The target is a gamma-glutamylcyclotransferase family protein from Rubinisphaera.

Target sequence: MADATTEYLFVYGTLKRGFCREIALSGQHFVAEVATQPEFHLVDCGSYPGLMRQQPGRSIRGELFAIQPRLWNKLDKIEGTDIGLYRRIPVQLLAPYDNLVVQTYEYLGNPASLRDCGDCWTKQKSG

Starting minibinder sequence: QPLSREEMIARLREKEREYIADIHRFAIEKGIASPQNFNPEHFSDEDLRALLDMDEKYFFFNR

A model of the two together, with the target as the first chain:
């Protein structure tokens, strides 16, 4: 309560509202649909996407959440930072959110045979 | 009647979608996959069955 600290998470894949892992952000505050500075590409890993740095890159569309800081521990575990599947990185967003300190999960897998998803992941859980 | 290989792959990909890291972590521990190379199309039928039989109540996603 007295810790007014709010931290910001950019999500672009299965954690988005309406996608299969949305429950992981249950109780957190959805802020807006947003996009990154053009520093990334988005690859299709089959069941989930991967955000990766690329220079020059693409602006990637996603969602901004305001989260409680203690949630980072669970998010890191379900994104597999311990096994090198993703790592948590800062991300620069486009205006009007360009002055926020925001983090996201960068995919660490091999992109060599993966298809480009363009600027937005759209594979939703069916049904 | 047992699941075909194709059915096992489809069910594992469905399960992976929700439990991404939990499934990868188990596969790495068992020597089925590496952090950089998780592809059910390349797993043996025995390994597919092992991954499908995991008890989901112990996944970090469910904690």
């Amino acid at each position: 309560m007295a810790d007014a600290t709010t931290e910001y998470l950019f999500v672009y894949g299965t954690l988005k509202r309406g996608f299969c892992r949305e429950i992981a952000l249950s109780g957190q505050h959805f802020v807006a649909e947003v996009a990154t500075q053009p520093e990334f590409h988005l690859v299709d890993c089959g069941s989930y996407p991967g955000l990766m740095r690329q220079q020059p890159g693409r602006s990637i569309r996603g969602e901004l959440f305001a989260i409680q800081p203690r949630l980072w521990n669970k998010l890191d575990k379900i994104e597999g930072t311990d096994i090198g599947l993703y790592r948590r990185i800062p991300v620069q967003l486009l205006a009007p959110y360009d002055n926020l300190v925001v983090q996201t999960y960068e995919y660490l897998g091999n992109p060599a045979s993966l298809r480009d998803c363009g600027d937005c992941w759209t594979k939703q859980k069916s049904g | 009647q047992p699941l075909s290989r194709e059915e096992m792959i489809a069910r594992l990909r469905e399960k992976e979608r929700e439990y991404i890291a939990d499934i990868h972590r188990f596969a790495i521990e068992k020597g089925i996959a590496s952090p950089q190379n998780f592809n059910p199309e390349h797993f043996s039928d025995e390994d597919l069955r092992a991954l499908l039989d995991m008890d989901e109540k112990y996944f970090f996603f469910n904690r």

All structures and binding changes described here are computational predictions rather than experimental observations.

## Mutant 1: Arg25Met and Phe60Trp

Arg25, on the binder's first helix, forms a salt bridge with target Asp82, hydrogen-bonds to the Lys77 backbone and rests against Ile83. Binder Phe60, in a loop, also touches Lys77. Swapping them for methionine and tryptophan is predicted to diminish binding greatly, so the starting sequence remains the working design. No reliable bound arrangement emerges. Losing the arginine's polar bonds is a plausible cause, but the bulkier tryptophan may also contribute.

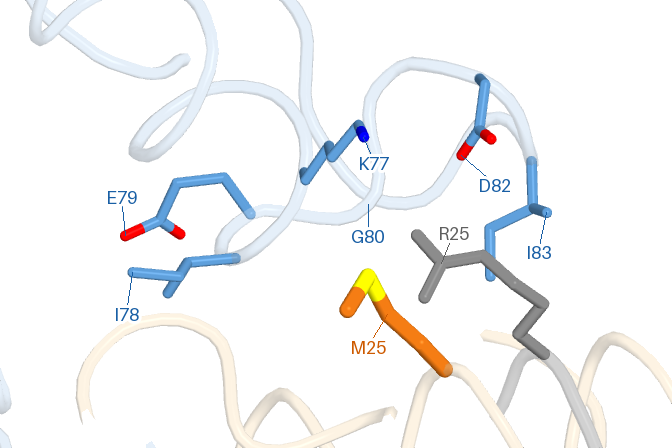
Arg25Met, with the old side chain in gray, the new one in orange and target residues, including Lys77, Asp82 and Ile83, in blue. Here and below, any dashes link polar atoms that lie close in one sampled model; some don't hold up in repeat predictions, and the text doesn't count them.

## Mutant 2: Ile20Tyr and Pro35Ala

Ile20 on the binder helix lies against target Arg21 and Tyr48, while loop residue Pro35 grazes target Ile83. The mutant ranks far higher and becomes the working design. Tyr20 keeps the old contacts, reaches target Leu85 and Tyr86, and hydrogen-bonds to Arg21 and Glu79. Binder Glu18 also gains contact with the target, while Ala35 stays peripheral. A ring tipped with a hydroxyl seems well suited to this partly polar site, although neither swap is tested alone.

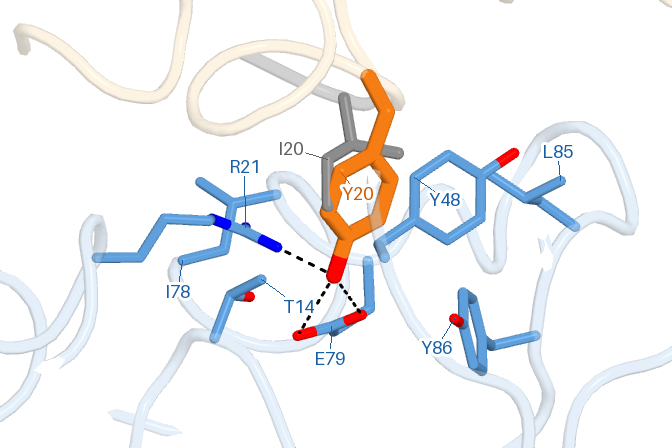
Ile20Tyr among target Arg21, Tyr48, Glu79, Leu85 and Tyr86.

## Mutant 3: Phe61Ile and Arg63Ile

In the binder's tail, Phe61 sits against target Arg21, Ile23 and Ile78, and both it and Arg63 hydrogen-bond through their backbones to target Lys74. Making both isoleucine is expected to hurt badly, and the swaps are dropped. Ile61 keeps its backbone bond but trades target Ile78 for Ala24, while Ile63 loses its bond. The shorter, branched side chain may fail to span the patch that phenylalanine covers.

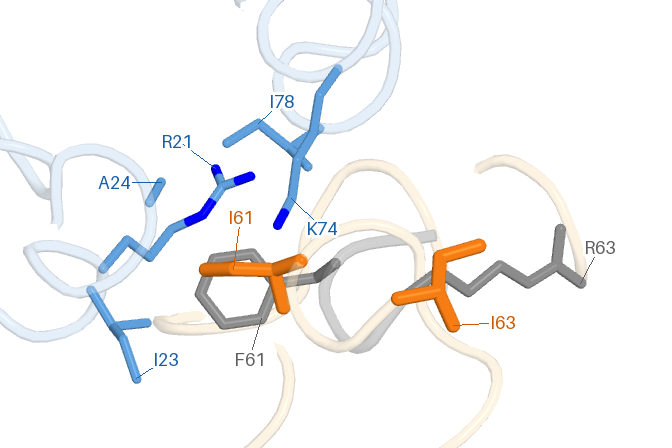
Phe61Ile and Arg63Ile with target Arg21, Ile23, Ala24, Lys74 and Ile78.

## Mutant 4: Tyr20Trp and Phe61Tyr

Binder Tyr20 bridges target Arg21 and Glu79, and binder Phe61 covers target Arg21, Ile23 and Ile78. With both aromatics enlarged, the mutant ranks far lower and is set aside. It cannot be placed on the target with confidence. Tryptophan may be too broad for the site, or the added hydroxyl at position 61 may suit its nonpolar neighbors poorly.

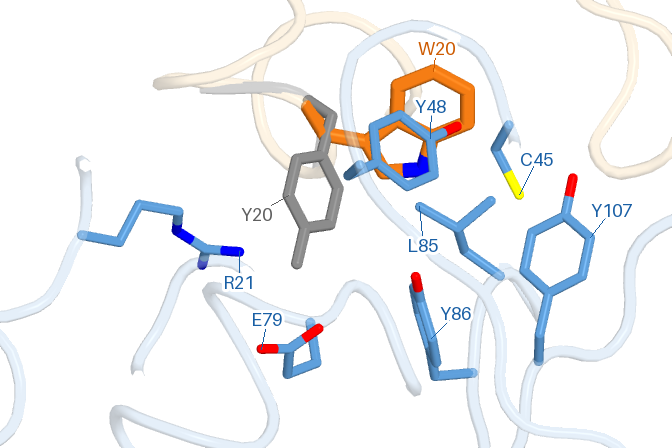
Tyr20Trp laid onto the earlier design's pose, near target Arg21, Tyr48, Glu79, Leu85 and Tyr86.

## Mutant 5: Glu18Val

Glu18 on the binder helix touches target Cys20, and its backbone hydrogen-bonds to target Arg21. Valine here is predicted to boost binding and joins the working design. It keeps both interactions and also nestles against Arg21. This spot probably prefers nonpolar surface to a carboxylate, despite the arginine's positive charge.

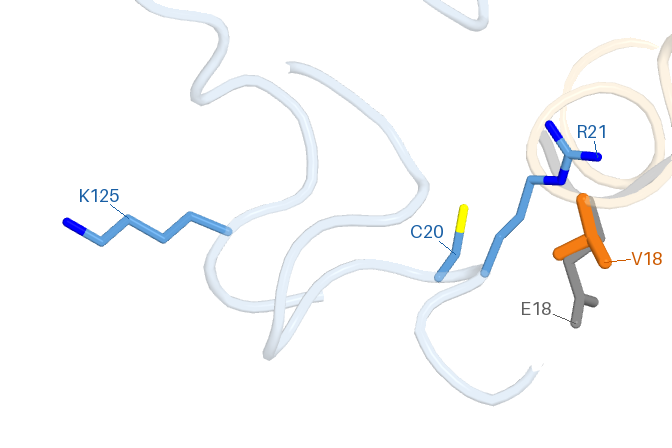
Glu18Val beside target Cys20, Arg21 and Lys125.

## Mutant 6: Arg13Glu and Val18Met

Binder helix residue Arg13 uses its backbone to bond with target Ser47, while Val18 meets target Cys20 and Arg21. The mutant ranks about level with the working design, which is retained. Both new residues preserve these contacts, and binder His24 gains a hydrogen bond to target Tyr48. The charge reversal is probably tolerated because the contact is through the backbone, and methionine keeps position 18 nonpolar.

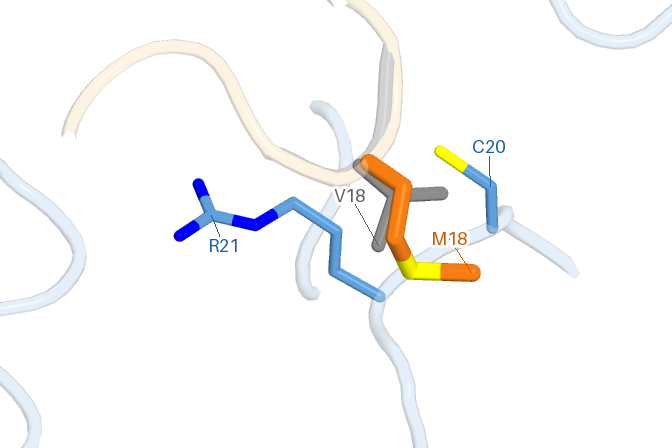
Val18Met next to target Cys20 and Arg21.

## Mutant 7: Arg17Thr and Phe61Ser

Arg17 on the binder helix touches target Ser47 and Gln124. Binder Phe61 covers target Arg21, Ile23, Ala24 and Ile78 and bonds to Lys74. Together the swaps are predicted to diminish binding sharply, and neither is kept. Thr17 retains only Ser47, Ser61 hardly reaches the target, and binder Val18 loses its backbone bond. Removing the ring is the likelier cause, since serine is too small and polar to replace it.

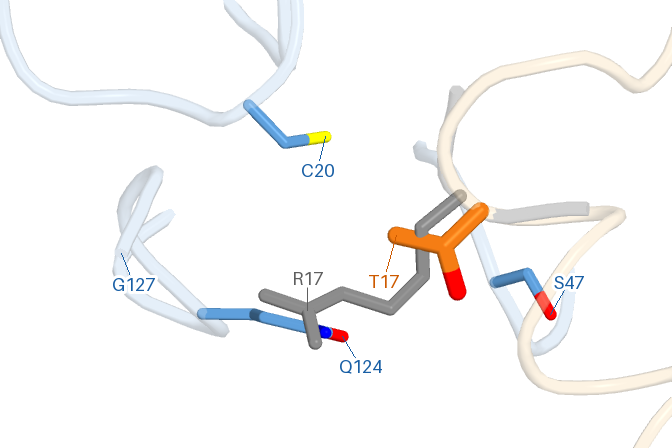
Arg17Thr with target Cys20, Ser47 and Gln124.

## Mutant 8: Arg17Pro and Phe60Tyr

Binder Arg17, against target Ser47 and Gln124, becomes proline, and Phe60, against target Lys77, becomes tyrosine. Predicted binding is essentially unchanged, so the working design stands. Pro17 still touches Ser47 and Tyr60 still touches Lys77, but the Gln124 contact and binder Arg13's backbone bond disappear. That even helix-disrupting proline is tolerated suggests that little depends on the Arg17 side chain.

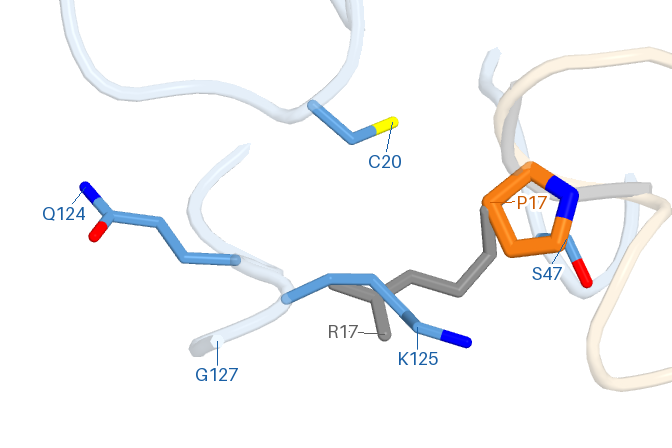
Arg17Pro near target Cys20, Ser47, Gln124 and Lys125.

## Mutant 9: Glu16His and Val18Asp

On the binder helix, Glu16 lies against target Ser47 and Tyr48, and Val18 against target Cys20 and Arg21. This pair ranks far lower and is discarded. His16 touches only Tyr48, and Asp18 keeps nothing but its backbone bond. The result fits a preference for nonpolar side chains at position 18, though histidine may share the blame.

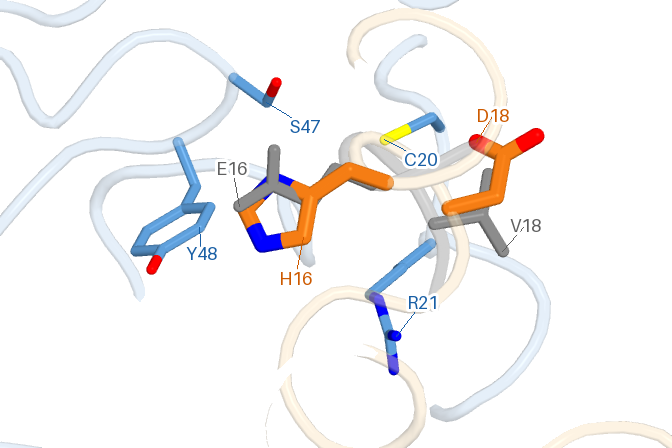
Val18Asp and Glu16His with target Cys20, Arg21, Ser47 and Tyr48.

## Mutant 10: Val18Trp

Binder Val18, which contacts target Cys20 and Arg21, gives way to a much larger side chain. The swap is expected neither to help nor to hurt, and valine stays. Trp18 adds a hydrogen bond to the Cys20 backbone and keeps the bond to Arg21, but no longer rests against that arginine. Binder Arg17, Tyr20 and His24 also gain contacts, without evident benefit. Position 18 apparently has room for bulk but no need of it.

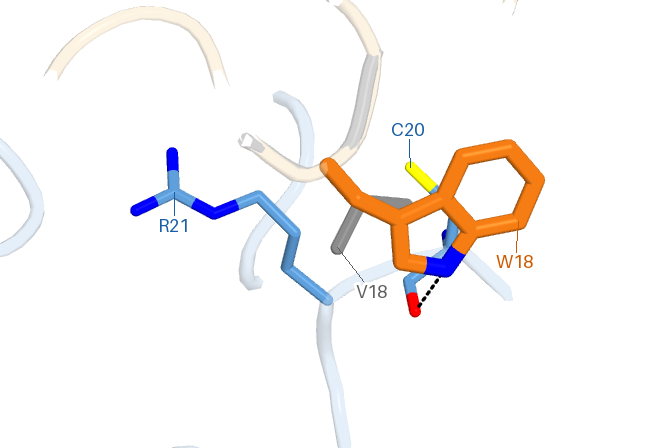
Val18Trp beside target Cys20 and Arg21.

## Mutant 11: Arg25Glu

Binder Arg25 pairs with target Asp82, touches Ile83 and bonds to the Lys77 backbone, though it sits near that lysine's positive charge. Reversing its charge is predicted to diminish binding, so arginine remains. Glu25 forms a salt bridge with Lys77 and still touches Ile83, but loses the backbone bond and brings a negative charge close to Asp82. The new ion pair probably cannot make up for those costs.

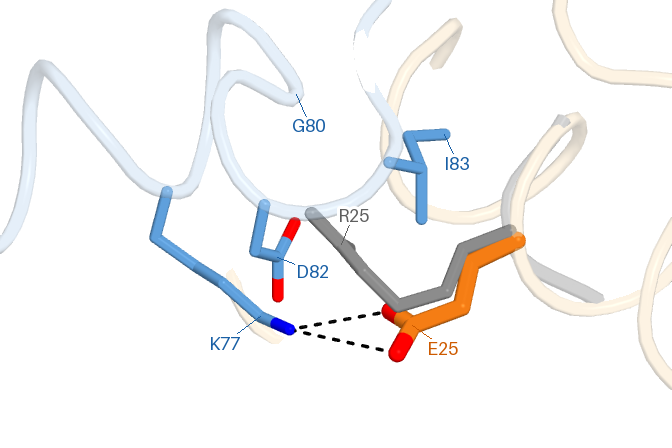
Arg25Glu among target Lys77, Gly80, Asp82 and Ile83.

## Mutant 12: Ile28Tyr

Ile28, farther along the binder helix, leans on target Ile83. With tyrosine there, the mutant ranks about the same and is not adopted. Tyr28 meets the same residue, and binder His24 and Ala35 pick up contacts with target Tyr48 or Leu85. Either side chain seems to offer Ile83 enough nonpolar surface.

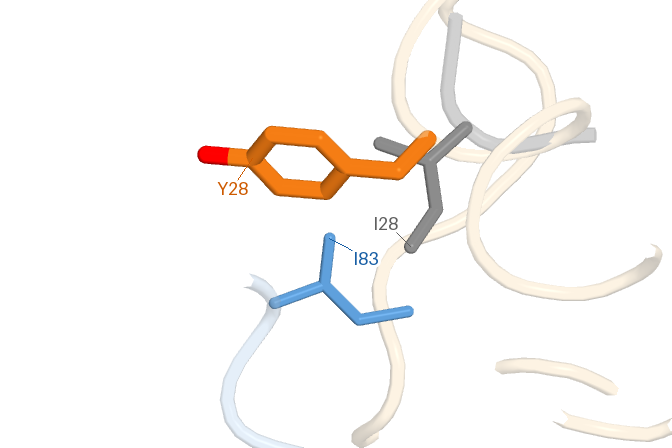
Ile28Tyr beside target Ile83.

## Mutant 13: Val18Glu and Phe61Tyr

Binder Val18, against target Cys20 and Arg21, reverts to glutamate, and Phe61, on the patch around target Ile23 and Ile78, gains a hydroxyl. The combination is expected to hurt and is left behind. Glu18 only brushes the target, and Tyr61 loses Ile23 and Ala24. The reversion alone could explain the decline. This sequence differs from mutant 4 only at position 20 and still adopts a bound pose, which points to Trp20 as the trouble there.

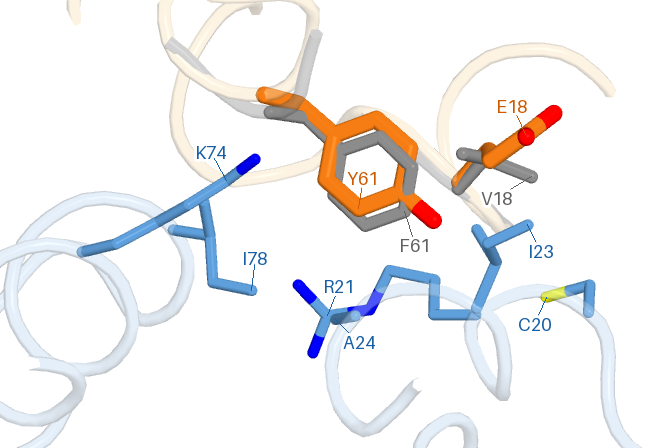
Phe61Tyr and Val18Glu with target Cys20, Arg21, Ile23, Ala24, Lys74 and Ile78.

## Mutant 14: Ala35Val and Phe60Ile

In the binder's loops, Ala35 scarcely reaches target Ile83, and Phe60 rests on target Lys77. The two swaps are predicted to boost binding, and both enter the working design. Val35 settles against target Gly84 and Leu85, while Ile60 keeps the Lys77 contact. Binder His24 now meets Leu85, and binder Gln36 hydrogen-bonds to target Leu108 and Asn110. Valine's extra methyl groups may seat this loop more closely, but their effect cannot be separated from that of Ile60.

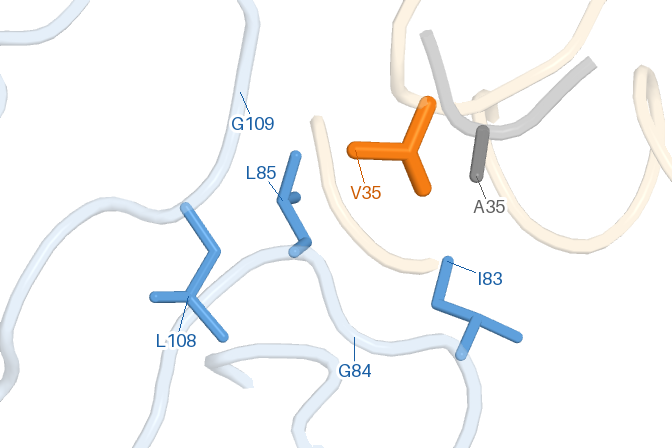
Ala35Val near target Ile83, Gly84, Leu85 and Leu108.

## Mutant 15: Ala21Trp and Arg25Asn

Ala21 on the binder helix is tucked against target Ile78 and Glu79, one turn from Arg25 and its bonds to target Lys77 and Asp82. The mutant ranks far lower and goes no further. With no dependable complex to inspect, the cause is uncertain. Tryptophan may not fit where alanine does, and asparagine lacks arginine's reach and charge.

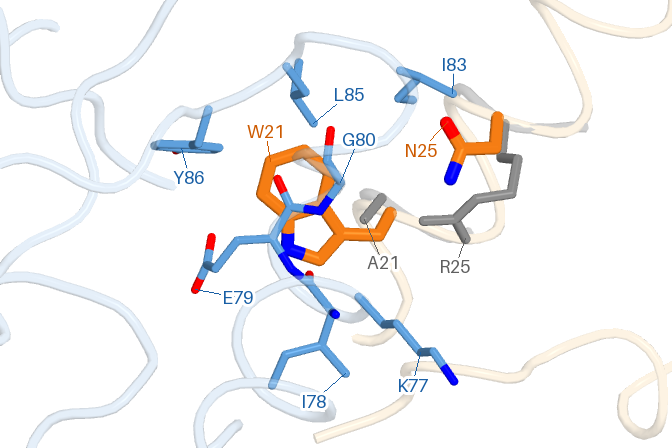
Ala21Trp and Arg25Asn laid onto the earlier design's pose, with target Lys77, Ile78, Glu79 and Ile83.

## Mutant 16: His24Phe and Phe61Asp

His24 on the binder helix touches target Leu85, while Phe61 covers target Arg21, Ile23 and Ile78 and bonds to Lys74. These swaps are expected to hurt, leaving the working design as it is. Phe24 keeps the Leu85 contact. Asp61 gains a salt bridge with Arg21 and still touches Ile78, but loses Ile23 and the Lys74 bond. A charge pair seems an incomplete substitute for the ring, though Phe24 may also carry a cost.

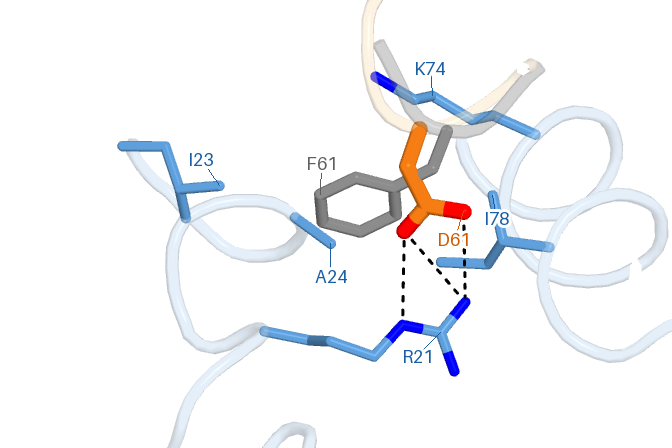
Phe61Asp among target Arg21, Ile23, Ala24, Lys74 and Ile78.

## Mutant 17: Tyr20Met and Ile60Glu

Binder Tyr20 hydrogen-bonds to target Arg21 and Glu79 amid Tyr48, Leu85 and Tyr86, and binder Ile60 touches target Lys77. Predicted binding holds roughly steady, and neither swap is carried forward. Met20 loses the hydrogen bonds but contacts Tyr48, Glu79, Leu85 and Tyr86. Glu60 stays against Lys77, and binder His24 gains a bond to Tyr48. Filling the site at position 20 may matter more than bonding within it, unless the other changes mask a loss.

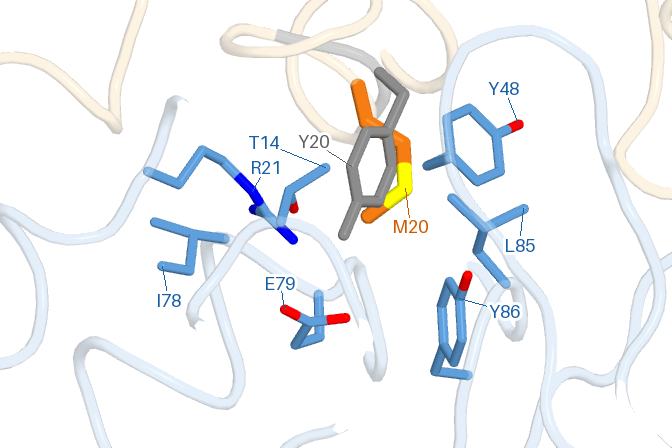
Tyr20Met with target Arg21, Tyr48, Glu79, Leu85 and Tyr86.

## The final design and the target's preferences

The best design is mutant 14, which ranks far higher than the start and differs from it by Glu18Val, Ile20Tyr, Pro35Val and Phe60Ile. Its interface is predicted with confidence.

Final sequence: QPLSREEMIARLREKERVYYADIHRFAIEKGIASVQNFNPEHFSDEDLRALLDMDEKYFIFNR

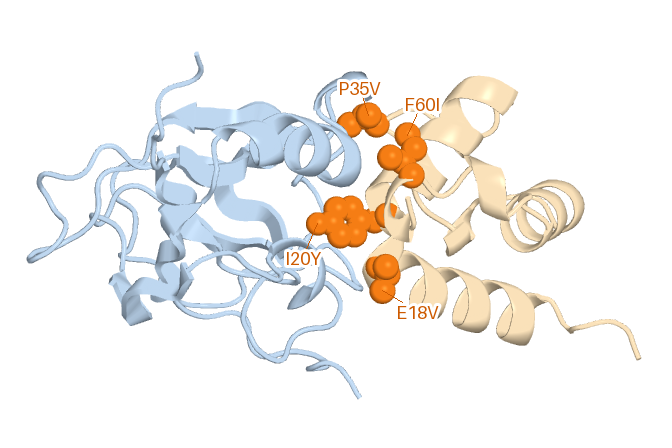
The whole final complex, with the target in pale blue, the binder in pale orange and side chains that differ from the start as orange spheres.

The predictions favor an interface carried by binder positions 18, 20 and 25 on the first helix and 61 in the tail. Position 18 does best with a nonpolar side chain against target Cys20 and Arg21, and valine is enough. Position 20 favors one that reaches target Leu85 and Tyr86, such as tyrosine or perhaps methionine. Arginine at 25 suits target Asp82 and the Lys77 backbone. Paired swaps suggest keeping phenylalanine at 61 over target Ile23 and Ile78, a small residue at 21, and valine at 35 together with isoleucine at 60. Binder positions 13, 17 and 28 appear more forgiving.

The predictions argue against acidic residues at binder positions 18 and 25, tryptophan at 20 and possibly 21, and probably any loss of the ring at 61. Added bulk or a new salt bridge is no assurance of better predicted binding, particularly when it displaces a contact already in place.